Student: What is the target, and where does the binder sit on it?

Tutor: It is an arsenate reductase-like protein from Gammaproteobacteria. The binder, a nanobody, covers a patch of strands and the neighbouring helices and loops. All structures and binding outcomes here are computed, not measured.

Student: Here is the target sequence: MMTLFGIPQCDTVKKARAWLVDHGVDYLFHDYKKAGVPEDLLDRWLAEFGWETVINRRGTSWRRLPQAERDAMTTTLARAAALNNPSLIKRPILVSDDVTLVGFDPEQWQHALIQEAINQ

And the starting nanobody, our first template: QVQLVESGGGMVQPGGSLRLSCAASGFTISDYSMSWVRRAPGKGPEWVSVIQGSSGKKSYADSVEGRFTISRDNAKNTLYLQMNSLKPEDTALYYCARYDASSGRGFAYWGQGTQVTVSS

Predicted structure:
Amino acid sequence: MMTLFGIPQCDTVKKARAWLVDHGVDYLFHDYKKAGVPEDLLDRWLAEFGWETVINRRGTSWRRLPQAERDAMTTTLARAAALNNPSLIKRPILVSDDVTLVGFDPEQWQHALIQEAINQ
Amino acid sequence: QVQLVESGGGMVQPGGSLRLSCAASGFTISDYSMSWVRRAPGKGPEWVSVIQGSSGKKSYADSVEGRFTISRDNAKNTLYLQMNSLKPEDTALYYCARYDASSGRGFAYWGQGTQVTVSS
């Protein structure tokens, strides 16, 4: 079973959910804003991808951080900021048994579905 | 070996209460974020509640907030869901789940589920 993490009001998340439905994917949706981000998963994502990939630096949540904090950003600071404000985390994130995909990319996602079908 | 075993489901009238249990073995539940997820007949999975591993912070879906309470007994290594003021819409198969930061999976393990049926 796959899990889609995000914020339901986000247009990209809505597109990703529609894509999963159209491709017959059984998935759980995890709302960052309601459920918070799972602390242990956030740690894994930061270690695997680096904070620069995990953190959305193009949104208002990033721009509202103090300049000094943005300039001195580290994995430790990114973890604390994202736990306090999950809107800082890129969305969507799709997690399966085999792969974690950060951001919605239909071509990449279709390749991942084919690969999981082969591996079953 | 990681195992999750749900119990405590049953048939109940609207307005009634049930307490679900999830007995965990093979890991310490306080080390991981733990969730309750439900699947209603003919529907995809829906997140219900989460308790964070390290912080112990609790979160709920809007549909159950104020009626359901997630908790854990670390000495018994058991997760609970107290369900009050039950509605027909709460009819579902209820699963507990663990996020798995150590294996790179979003939801590494699900139990078999326990059925909750709310009807007049």

Numbering runs sequentially along each chain. What does the binder mutation K to P at position 58 do?

Tutor: K58, in CDR2, has no stable contact with the target. The design comes out behind in the prediction, with no reliable bound arrangement. Proline may distort the backbone beside binder S59, which touches target A35.

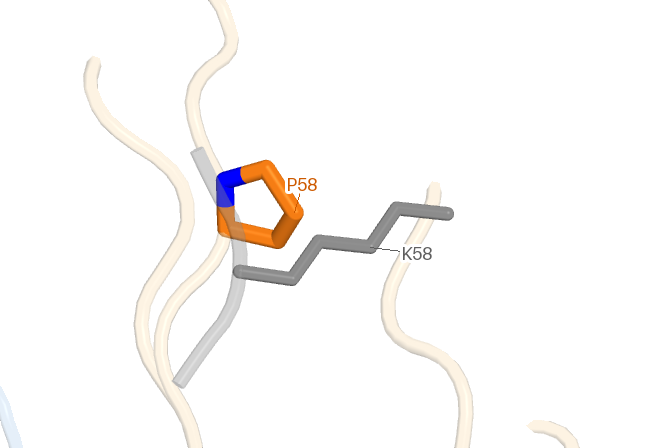
K to P at position 58, old side chain gray and new orange, with no target residue (otherwise blue) near enough to draw. The close-ups each come from a single predicted structure, whose polar contacts are dashed; a bond that most other predictions lack is treated as absent in the text.

Student: What about Q to D at position 52?

Tutor: Q52, in CDR2, hydrogen-bonds to the backbone of target V37 and E39 and rests against E39. The mutation is predicted to diminish binding. The binder's placement becomes uncertain; aspartate may be too short, and repelled by E39.

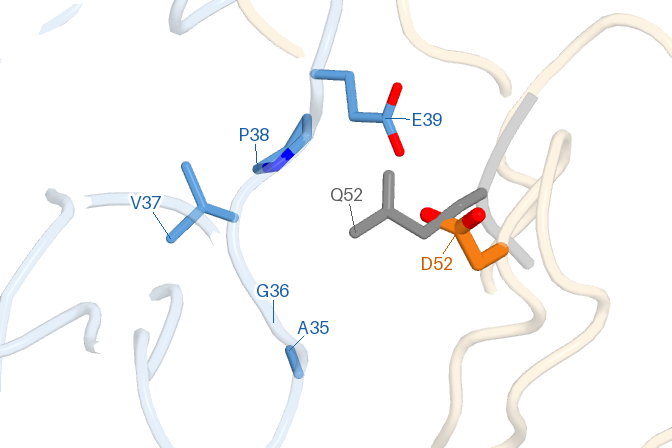
Q to D at position 52, with target A35 through E39.

Student: And Y to V at position 99?

Tutor: Y99, in CDR3, lies against target F5, P38 and L41 and hydrogen-bonds to H30. This design falls behind the template. No dependable complex emerges, but valine probably cannot fill the ring's space.

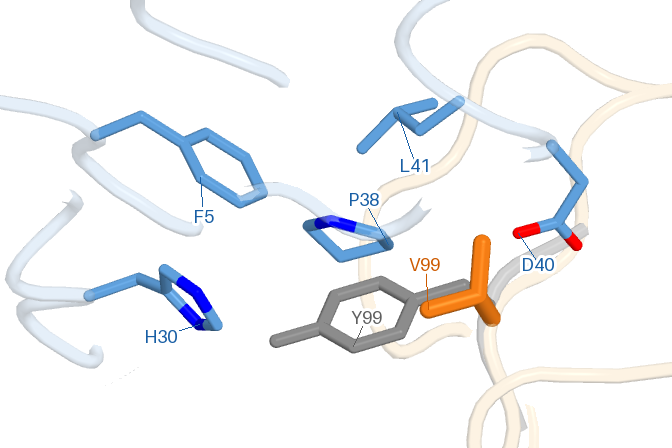
Y to V at position 99, with target F5, H30, P38 and L41.

Student: How does Q to N at position 52 fare?

Tutor: Again, Q52 bonds to the target backbone at V37 and E39. Asparagine is predicted to diminish binding sharply. Its contacts are uncertain, but it keeps the amide on a shorter side chain, suggesting that reach matters.

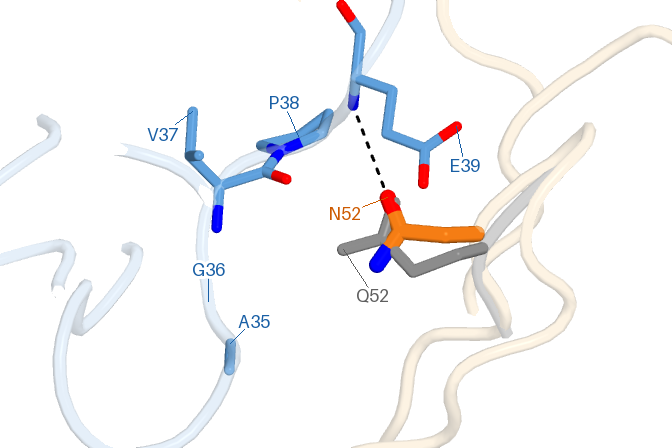
Q to N at position 52, with target A35 through E39.

Student: What of S to T at position 103?

Tutor: S103, in CDR3, grazes target R44. The prediction is about level, so serine stays. Threonine grazes R44 too, its extra methyl apparently adding little.

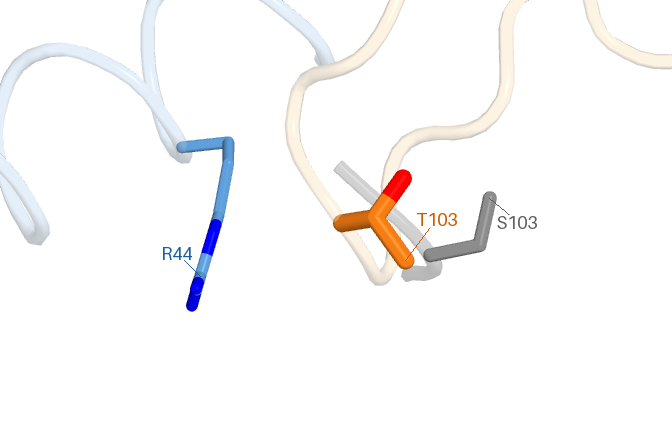
S to T at position 103, with target R44.

Student: And S to W at position 33?

Tutor: S33, in CDR1, touches target P38 and hydrogen-bonds to D40. The mutation is predicted to boost binding and enters the template. Tryptophan spreads over target G36, V37 and P38. That broad contact seems to outweigh losing both the D40 bond and binder Q52's contacts with target V37 and E39.

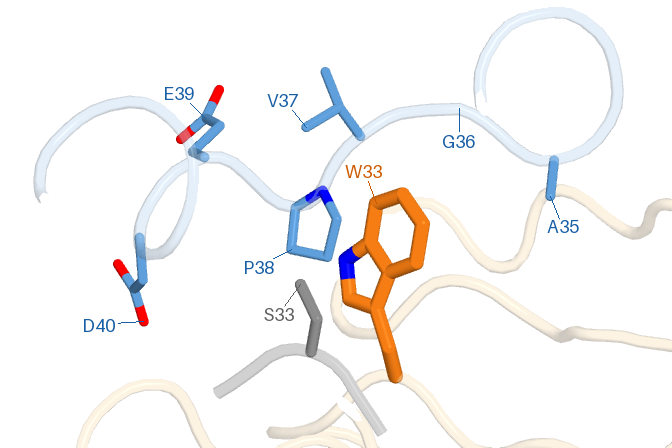
S to W at position 33, with target A35 through D40.

Student: What happens with F to Y at position 107?

Tutor: F107, in CDR3, leans on target H30. Predicted binding hardly changes, and the template stands. Tyrosine meets target L28 instead, perhaps an even trade.

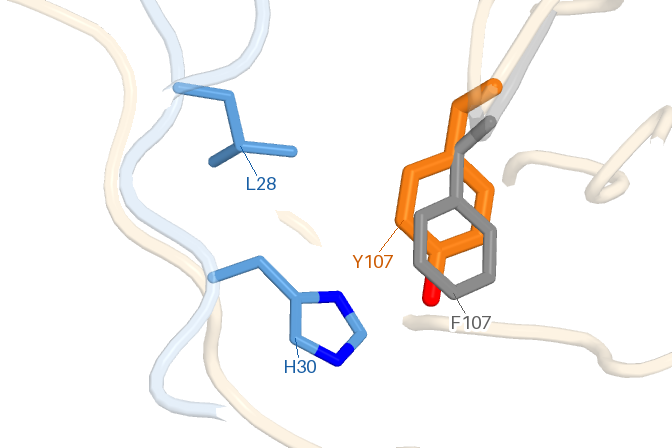
F to Y at position 107, with target L28 and H30.

Student: And R to T at position 105?

Tutor: R105, in CDR3, forms a salt bridge with target D97. The design roughly ties, so arginine remains. T105 touches target S96 and its backbone hydrogen-bonds to target T3, which may offset the lost bridge.

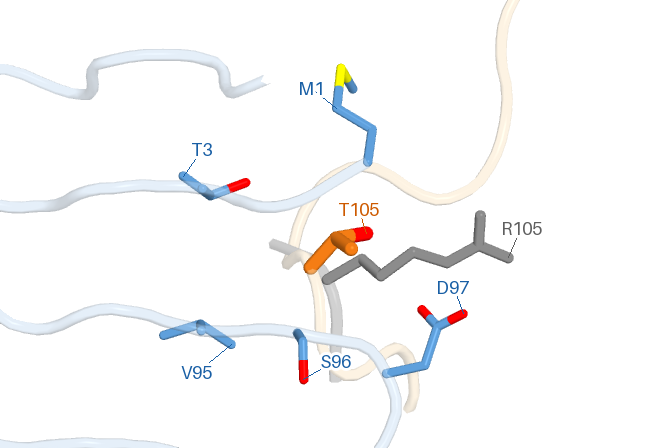
R to T at position 105, with target T3, S96 and D97.

Student: How about Y to F at position 99?

Tutor: In this template, Y99 sits against target P38 and L41. Phenylalanine comes out behind in the prediction. Both contacts survive, so they don't explain it. The missing hydroxyl may matter, given tyrosine's bond to target H30 in the starting design.

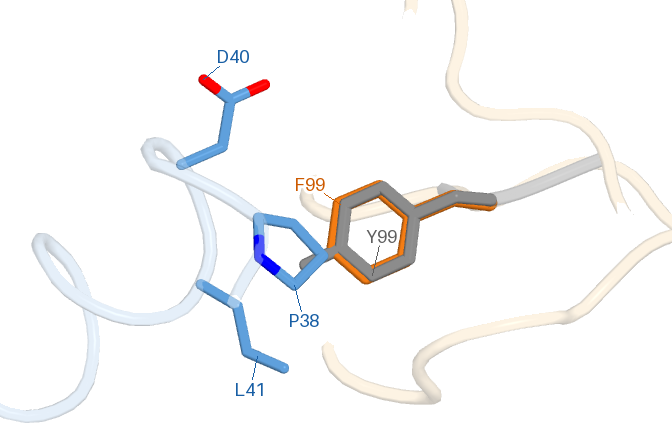
Y to F at position 99, with target P38, D40 and L41.

Student: What does G to P at position 53 do?

Tutor: G53, in CDR2, makes no lasting target contact. The mutation is predicted to diminish binding. Proline makes none either, so the cost may lie in loop shape.

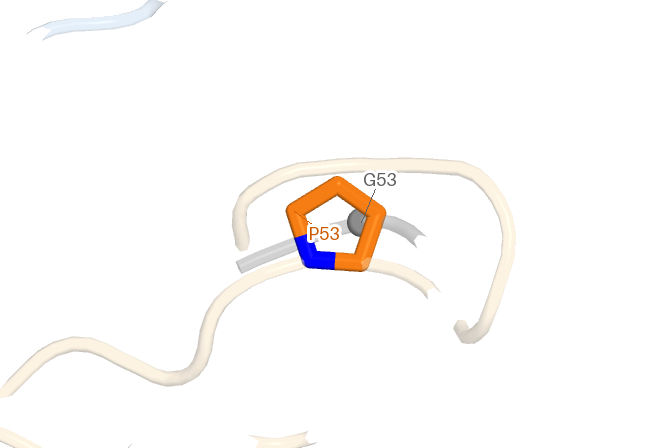
G to P at position 53, with no target residue near enough to draw.

Student: And Q to S at position 52?

Tutor: Q52 now hydrogen-bonds to the backbone of target A35. The design lands far behind in the prediction. Serine has no stable target contact, and binder V50 loses touch with A35. Once more, a shorter side chain seems unable to reach.

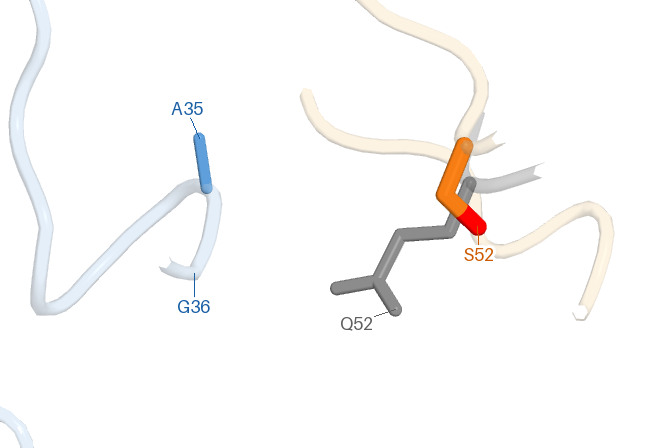
Q to S at position 52, with target A35 and G36.

Student: What about G to A at position 106?

Tutor: G106, in CDR3, only brushes target F5. This design comes out ahead in the prediction and becomes the template. Alanine nestles against target T3 and F5, while binder F107 gains contact with target L28. The methyl probably fills a small gap.

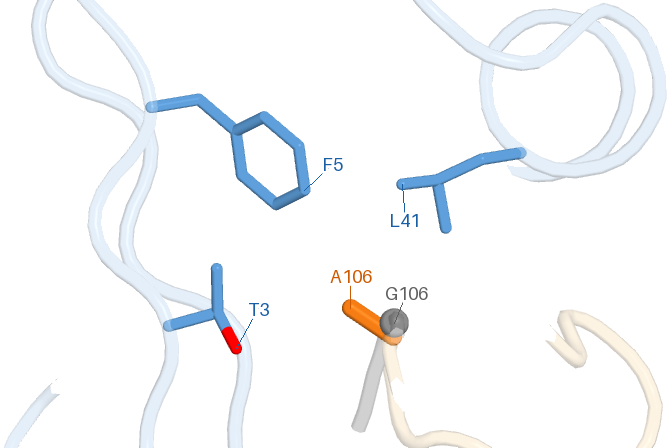
G to A at position 106, with target T3, F5 and L41.

Student: And G to L at position 104?

Tutor: G104, in CDR3, skims target R44, V95 and S96. Leucine is predicted to diminish binding. It touches target D97, and binder S103 gains a backbone hydrogen bond to target R44. Those gains don't explain the result; perhaps the loop needs glycine's flexibility.

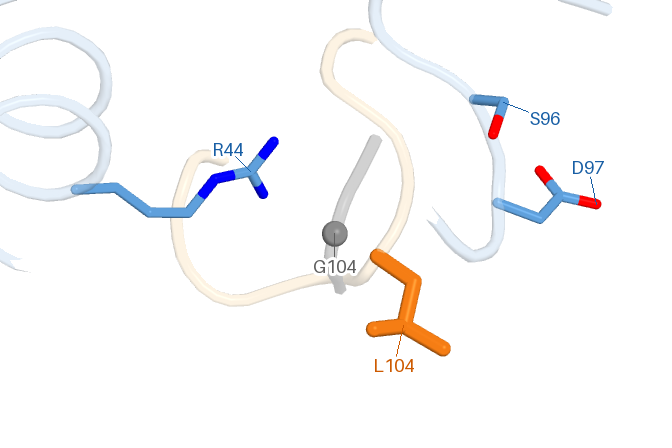
G to L at position 104, with target R44, S96 and D97.

Student: How does R to K at position 105 fare?

Tutor: R105 rests against target D97 in a salt bridge. The prediction is essentially unchanged, as is the template. Lysine preserves both interactions, presumably because it carries the same charge.

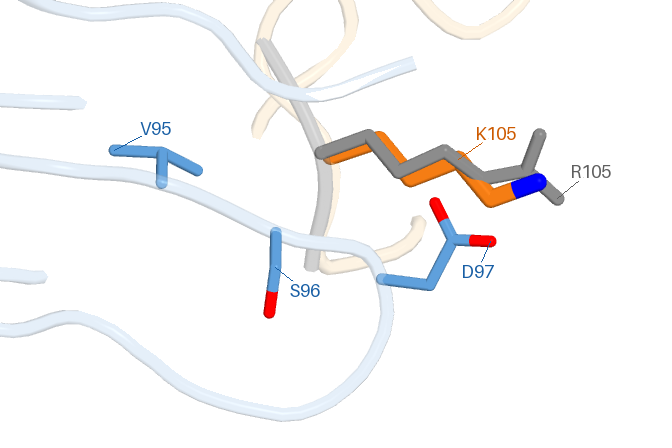
R to K at position 105, with target V95, S96 and D97.

Student: What of W to Y at position 33?

Tutor: W33 covers target G36, V37 and P38. The design comes out behind in the prediction. Tyrosine keeps the latter two and hydrogen-bonds to target V37's backbone, but loses G36, while binder S59 stops resting on target A35. The smaller ring likely covers this loop less well.

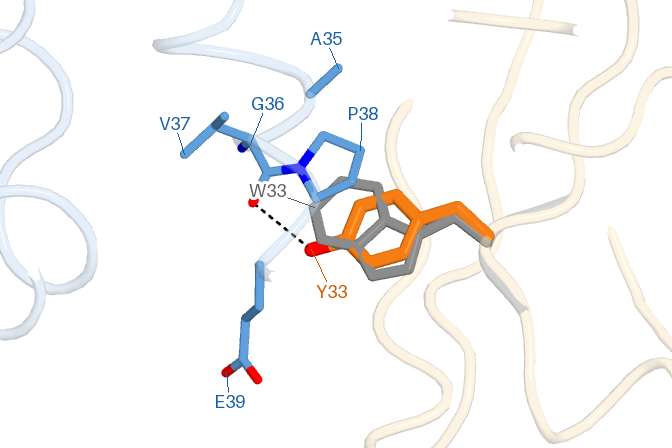
W to Y at position 33, with target A35 through E39.

Student: And F to L at position 107?

Tutor: F107 now lies against target L28. The mutation is predicted to boost binding greatly and joins the template. Leucine itself only grazes target T3 and L28. However, binder A106 gains contact with target V95 and binder S103's backbone bonds to target R44, although binder E65 loses its salt bridge to target K34. Less bulk may let CDR3 settle closer.

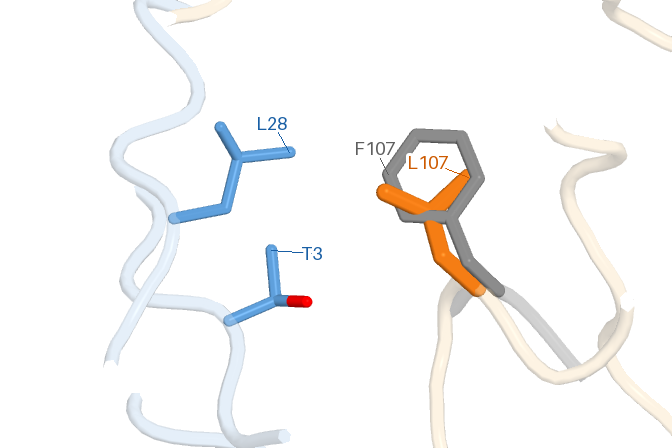
F to L at position 107, with target T3 and L28.

Student: What happens with S to D at position 103?

Tutor: S103's backbone now hydrogen-bonds to target R44. Aspartate is predicted to diminish binding. It scarcely touches R44, despite their opposite charges. Binder G104 also loses its backbone bond to R44 while binder S102 gains one, suggesting an unfavorable shift of the loop.

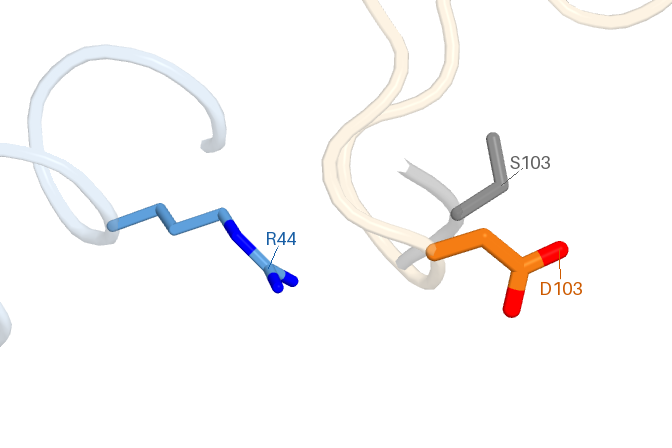
S to D at position 103, with target R44.

Student: And Y to H at position 99?

Tutor: Here Y99 contacts target F5, H30 and P38, hydrogen-bonding to H30. The design comes out far behind in the prediction. Histidine retains only P38. Binder Q52, G104 and A106 lose contacts with target A35, R44 and V95 respectively, though binder E65 regains its salt bridge. Tyrosine's larger ring and hydroxyl probably steady the whole interface.

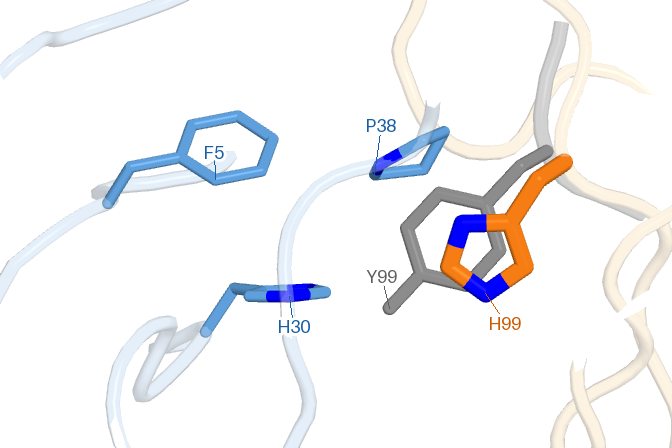
Y to H at position 99, with target F5, H30 and P38.

Student: Which design is best overall?

Tutor: The one combining S to W at position 33, G to A at position 106 and F to L at position 107. It comes out far ahead of the start, with a confidently predicted interface.

Its sequence is: QVQLVESGGGMVQPGGSLRLSCAASGFTISDYWMSWVRRAPGKGPEWVSVIQGSSGKKSYADSVEGRFTISRDNAKNTLYLQMNSLKPEDTALYYCARYDASSGRALAYWGQGTQVTVSS

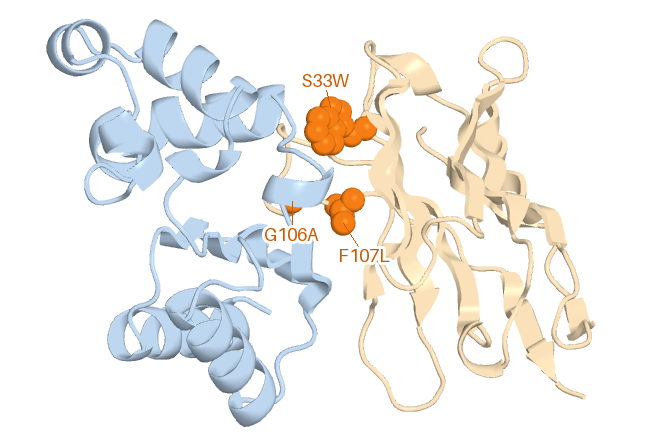
The whole final complex, target pale blue and binder pale orange, with side chains that differ from the start as orange spheres.

Student: So what does this target want from a binder?

Tutor: The predictions favor two aromatic anchors: tryptophan at 33, over target A35 through P38, and tyrosine at 99, against target F5, H30 and P38. They also favor glutamine at 52 to reach the target backbone, alanine at 106 against the target's strands, and leucine over an aromatic ring at 107. Binder S103 and G104 hold target R44 through their backbones, while position 105 tolerates arginine, lysine or threonine.

The framework contributes contacts that no mutation tests: binder V37 and P45 meet target L28, and binder R39 and D62 pair with target D26 and K34.

For predicted binding, avoid shortening 52, shrinking either anchor, or placing proline at 53 or 58, aspartate at 103 or leucine at 104.